# Nanobody substitutions against a BrnT family toxin

A tryptophan flanked by acidic residues marks this site on a BrnT family toxin from Azospirillum rugosum. It lies in a loop that alternates aromatic side chains with charged ones and a glycine, next to helical parts of the protein.

Target: MRYRIACSTLGINMRIARIGKLTFRQTSEEFEGFDWNEPNRDRHFAKHGIDFPIVAEVDWSKILKAPDTRKRYHPQRSVCLAFCPKLGRVLVIVYEKTDGVGTIISVRLANHVEEKLFHA

Starting nanobody: QVQLQESGGGLVQAGGSLRLSCAASGRTDNIFYIGWFRQAPGKEREFVAAINRRSSSTKYVDSVKGRFTISRDNSKNTVYLEMNSLKPEDTAVYYCGAARFGRGGPRKPEGYEYWGQGTQVTVSS

All structures here are computed, and each verdict reflects a prediction about the interface rather than a measured affinity. Numbering is sequential along each chain, without antibody conventions.

At the start, the binder's CDR1 residue Phe32 rests on target Gly33 and Phe34, while its Tyr33 and Lys59 meet target Glu32. In CDR3, Phe101 pairs its backbone with target Phe34 and lies against Trp36, Pro53 and Ala56, and Arg103 reaches the acids around Trp36. Each variant is built on the running best and compared with it.

## R103L

With R103L in CDR3, predicted binding is weaker. Arg103 forms salt bridges with target Asp35 and Glu38, hydrogen-bonds to the Trp36 backbone and packs against that residue. Leucine offers neither charge nor a side-chain donor, which probably explains why the variant cannot be placed reliably.

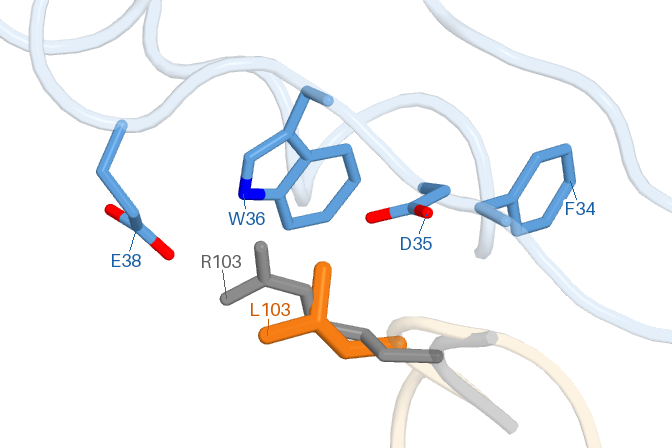
R103L beside target Asp35, Trp36 and Glu38, with the old side chain gray, the new one orange and target residues blue. In every panel, a dashed line is a polar contact in that particular model; the description keeps to bonds found in a majority of the models.

## S57T + R103S

The predicted effect of S57T + R103S is negative, and the binding mode becomes uncertain. Binder Ser57 in CDR2 has no stable contact to lose here. Suspicion falls on serine at 103, which is short and uncharged, though the pair is not separated.

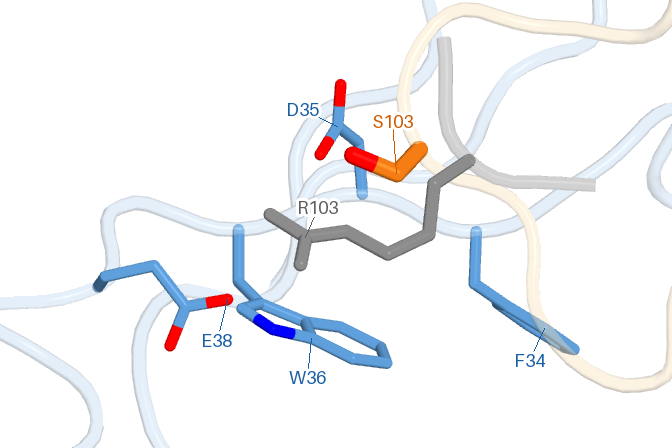
R103S near target Asp35, Trp36 and Glu38, with the variant laid onto the earlier pose.

## Y33E

Y33E in CDR1 weakens predicted binding. The tyrosine packs on target Glu32 and hydrogen-bonds to its side chain and backbone. Glutamate removes the ring and would bring two negative charges together, plausible reasons why no dependable pose emerges.

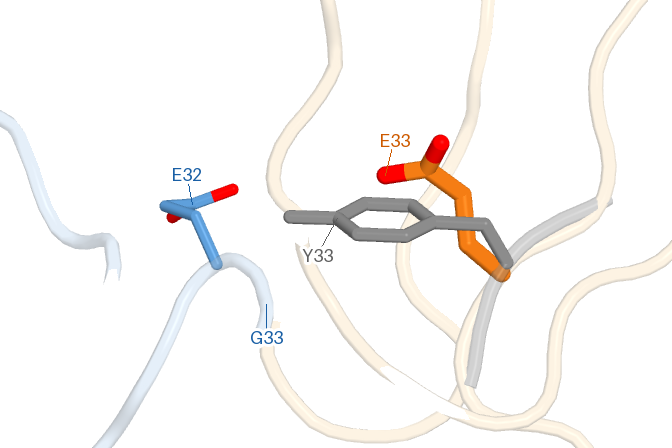
Y33E near target Glu32 and Gly33, with the variant laid onto the earlier pose.

## F32Y + R103Y

Predicted binding is weaker for F32Y + R103Y, which has no trustworthy placement. Position 32 keeps a ring that could cover target Gly33 and Phe34, but tyrosine at 103 cannot form salt bridges. That loss is the likelier cause.

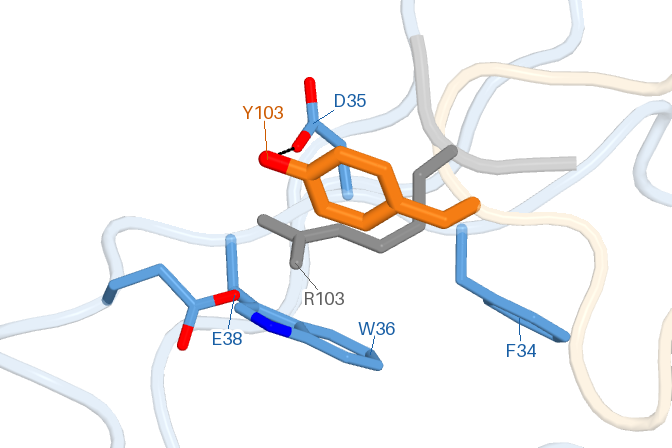
R103Y beside target Phe34, Asp35, Trp36 and Glu38.

## S55T

S55T in CDR2 leaves predicted binding about the same. The serine only grazes target Glu30, and threonine makes no persistent contact, so little seems to be at stake in this pose. The starting nanobody remains the running best.

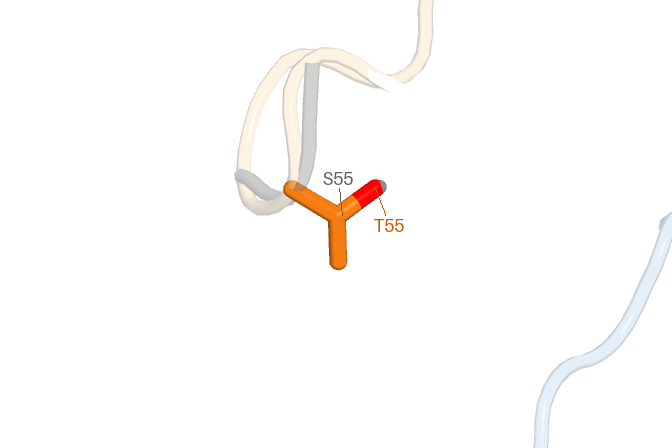
S55T, with the old binder laid onto the new pose and no target residue close enough to draw.

## G102P

For G102P in CDR3, the predicted effect is positive, and the substitution is kept. Glycine brushes target Gly33 and Phe34, and proline adds only a light touch on Glu32.

The larger changes lie elsewhere. Binder Arg100 gains a salt bridge with target Glu57, plus packing and a hydrogen bond at the Ala56 backbone. Binder Phe32 and Phe101 lose their packing and backbone pairing, respectively, with target Phe34, and Tyr33 loses its bond to the Glu32 backbone. Proline may act by reshaping the loop.

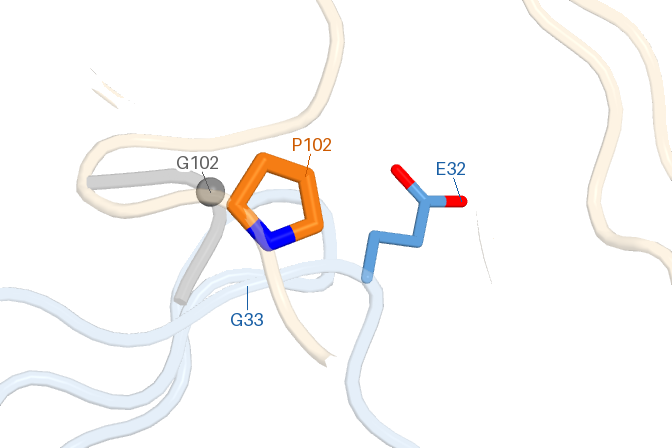
G102P beside target Glu32 and Gly33.

## Y33F

Y33F strengthens predicted binding and is carried forward. By now binder Tyr33 only packs on target Glu32, and phenylalanine does the same, so the hydroxyl appears dispensable. Binder Phe101 gains packing on target Gly33, while Lys59 trades its salt bridge with Glu32 for packing. These contacts do not clearly explain the gain.

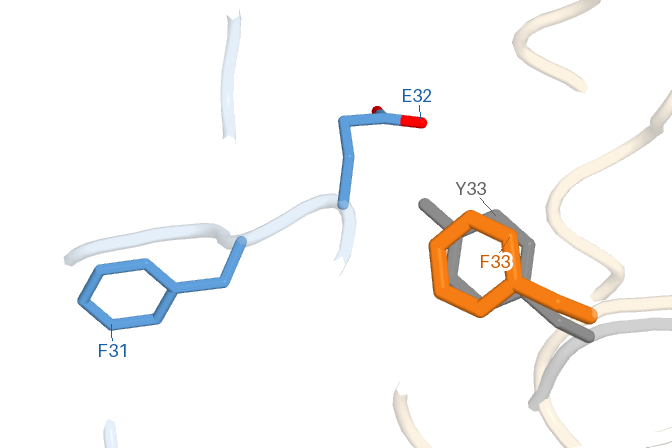
Y33F beside target Phe31 and Glu32.

## F33L

Predicted binding is much weaker with F33L. Leucine hardly reaches target Glu32. Binder Phe101 shifts from target Phe31 and Gly33 toward Trp36 and Pro53, and Arg100 loses its bond to the Ala56 backbone. Hydrophobicity alone seems insufficient at 33, where a broad, flat ring may be needed.

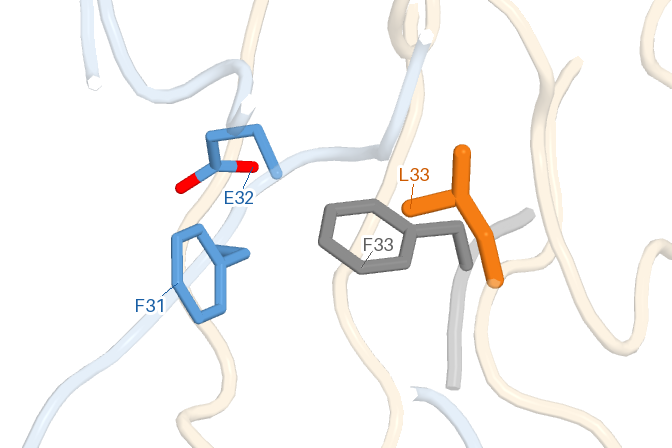
F33L beside target Phe31 and Glu32.

## N30S + I34M

Together, N30S + I34M in CDR1 have a positive predicted effect, and both join the running best. Neither position holds a lasting target contact before or after, although binder Lys59 regains its salt bridge with target Glu32. An indirect adjustment of the loop is possible, but neither substitution can be credited alone.

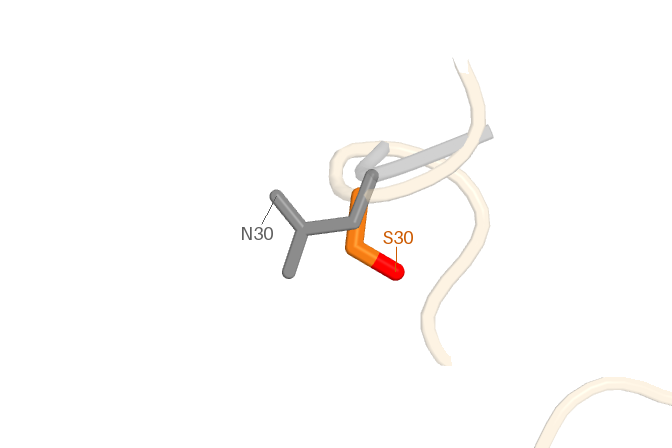
N30S, with no target residue close enough to draw.

## P102A + P106I

P102A + P106I in CDR3 gives stronger predicted binding, and both are retained. Alanine skims the same target residues as Pro102. Ile106 keeps the packing on target Glu32 and adds a backbone-to-backbone hydrogen bond with it, perhaps because it has the amide hydrogen that proline lacks.

Binder Phe32 now packs on target Phe34, Ala56 and Trp60, while Phe101 leaves Phe31 and Gly33, and Arg100 loses its bond to the Ala56 backbone. The gain belongs to the pair.

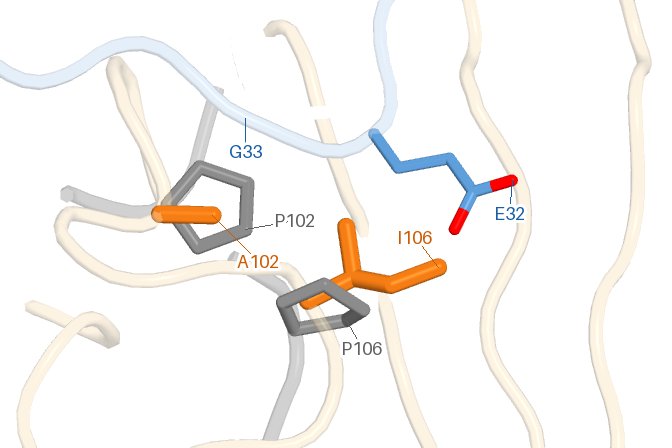
P102A + P106I beside target Glu32 and Gly33.

## F33L + A102Y

The predicted effect of F33L + A102Y is strongly negative, leaving the complex without a reliable arrangement. Binder Phe33 by now covers the target loop from Phe31 through Phe34, and leucine has already fared badly in its place. Tyrosine at 102 might also crowd that loop, but its share is unknown.

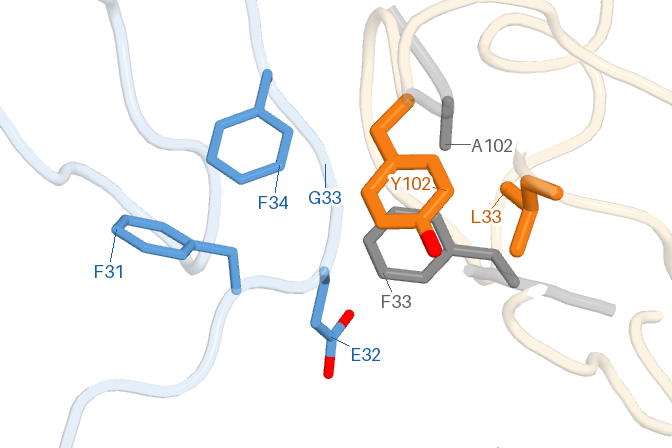
F33L + A102Y beside target Phe31, Glu32, Gly33 and Phe34.

## S57G

S57G in CDR2 makes predicted binding weaker. In the running best, Ser57 hydrogen-bonds to target Glu30, which glycine merely grazes. Binder Arg54 also loses a bond to the target's Ala56 backbone. The serine hydroxyl appears to have become a useful partner for the acid.

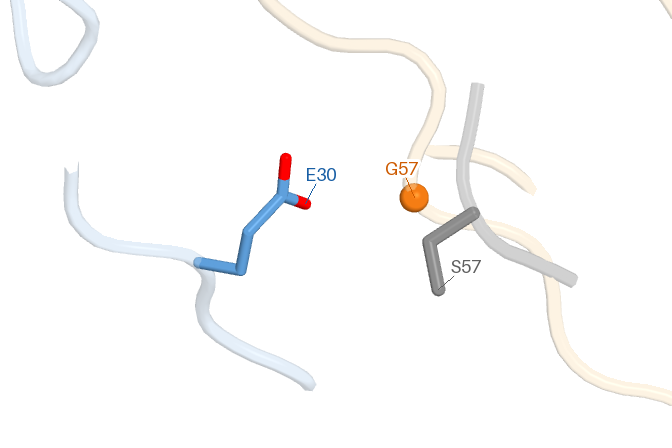
S57G beside target Glu30.

## F32E + F33G

Predicted binding is far weaker for F32E + F33G, with no credible pose. The pair removes neighbouring CDR1 rings, one against target Phe34, Ala56 and Trp60, the other along Phe31 to Phe34. A charge facing a nonpolar patch and a missing side chain could each contribute.

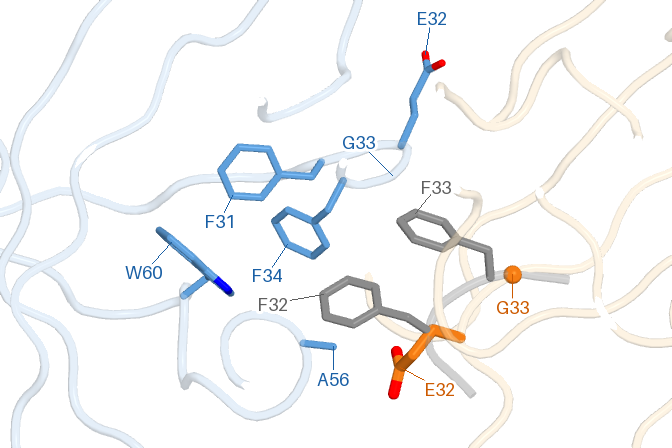
F32E + F33G beside target Phe31, Glu32, Phe34, Ala56 and Trp60.

## R54I + S55R

R54I + S55R in CDR2 has a large negative predicted effect. Ile54 gives up arginine's bond to the target's Ala56 backbone and only brushes Val58, Trp60 and Ser61. Arg55 replaces serine's hydrogen bond to target Glu30 with a salt bridge, packs on Glu30 and Ser61, and bonds to Ser28. These favorable-looking contacts leave the drop unexplained.

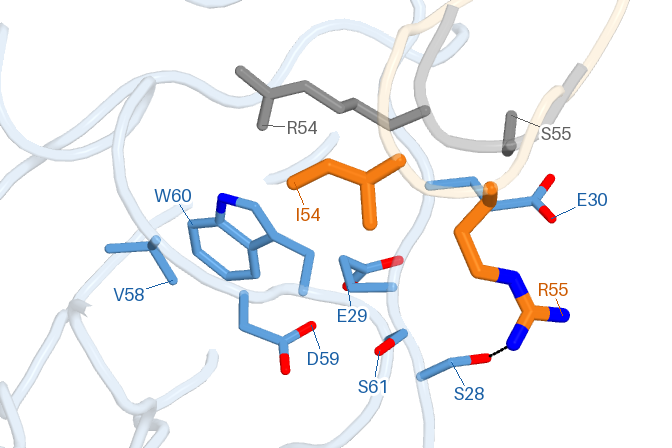
R54I + S55R beside target Ser28, Glu30, Val58, Trp60 and Ser61.

## F32Y + S55T

With F32Y + S55T, predicted binding is stronger, and both are adopted. Tyr32 keeps the packing on target Phe34 and Ala56 but leaves Trp60. Thr55 preserves the hydrogen bond and packing that serine has by now formed with target Glu30, while binder Arg54 loses its bond to Ala56.

No new contact accounts for the gain. S55T was neutral earlier, but in a different setting, so the credit remains shared.

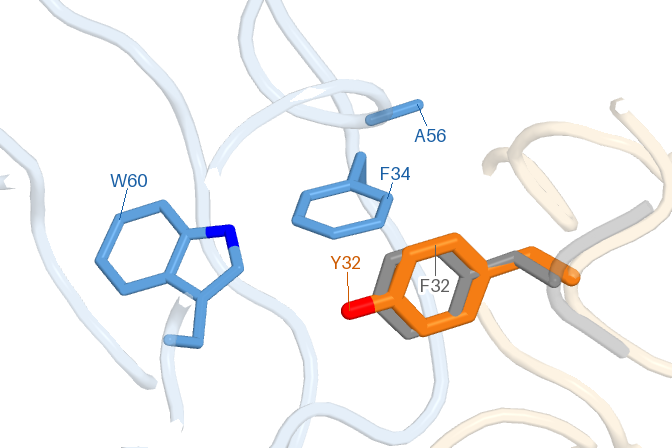
F32Y beside target Phe34, Ala56 and Trp60.

## K59M + R103E

K59M + R103E makes predicted binding much weaker and the pose unreliable. Methionine in CDR2 cannot keep lysine's salt bridge with target Glu32, and Glu103 would face the acids Asp35 and Glu38. Although Arg103 sits near the like-charged target Arg41, reversing its charge brings no net benefit in this pair.

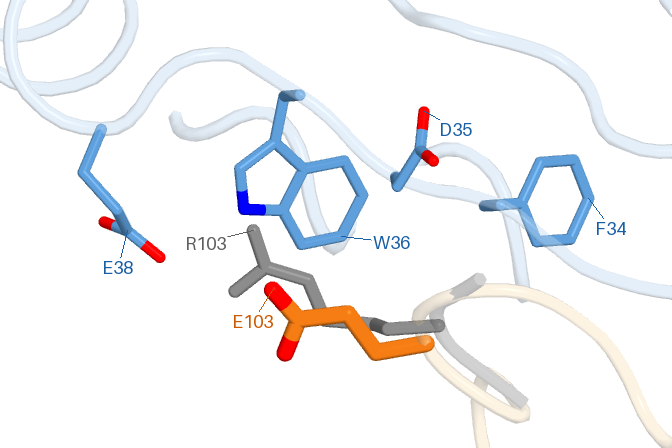
R103E beside target Asp35, Trp36 and Glu38.

## F33A + K108R

For F33A + K108R, the predicted effect is sharply negative. Ala33 loses the ring's packing along the target loop, while CDR3 position 108 has no stable contact with either side chain, so the missing ring is the probable cause.

The interface also rearranges. Binder Tyr32 leaves target Ala56 and bonds to the Phe31 backbone, Arg54 regains its Ala56 bond, Phe101 stops packing on Phe34, and Gly104 switches its backbone bond from Asp35 to Phe34.

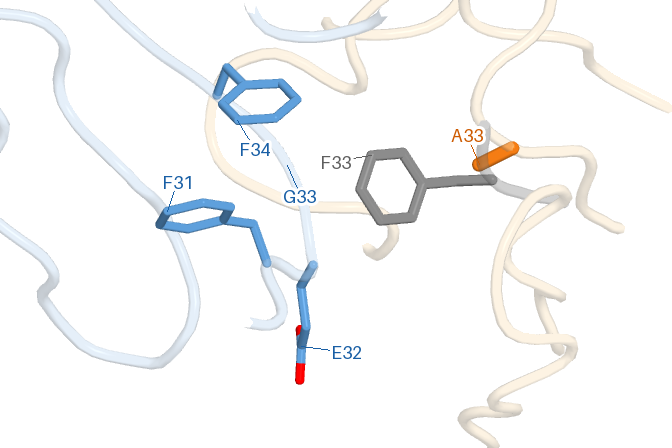
F33A beside target Phe31, Glu32, Gly33 and Phe34.

## What the predictions favor

The overall best is the F32Y + S55T variant, which differs from the start by N30S + F32Y + Y33F + I34M + S55T + G102A + P106I. Its predicted binding is much stronger than the starting nanobody's, and its interface is modelled with confidence.

Final nanobody: QVQLQESGGGLVQAGGSLRLSCAASGRTDSIYFMGWFRQAPGKEREFVAAINRRTSSTKYVDSVKGRFTISRDNSKNTVYLEMNSLKPEDTAVYYCGAARFARGGIRKPEGYEYWGQGTQVTVSS

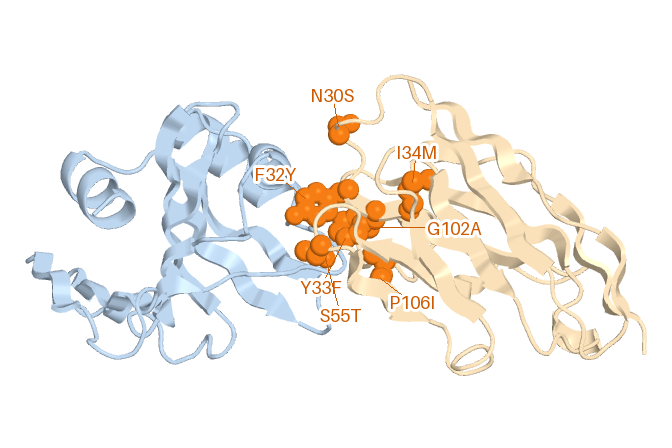
The final complex, with the target pale blue, the binder pale orange and side chains that differ from the start as orange spheres.

The predictions favor aromatic cover over the target's loop and the nonpolar surface beside it. Binder Phe33 spans target Phe31 to Phe34, Tyr32 rests on Phe34 and Ala56, and Phe101, never substituted, contacts Phe34, Trp36, Pro53 and Ala56.

The target's acids favor positive or hydroxyl-bearing partners: Arg103 for Asp35 and Glu38, Lys59 for Glu32, Arg100 for Glu57, and Thr55 and Ser57 for Glu30. Backbone hydrogen bonds from binder Phe101, Gly104 and Ile106, and a bond from Asn52 to the target's Phe31 backbone, further hold the loop, while a compact residue fits at 102.

The predictions argue against replacing the ring at 33 with a small, aliphatic or acidic side chain, and against removing the serine hydroxyl at 57. They also disfavor every variant tried that gives up Arg103.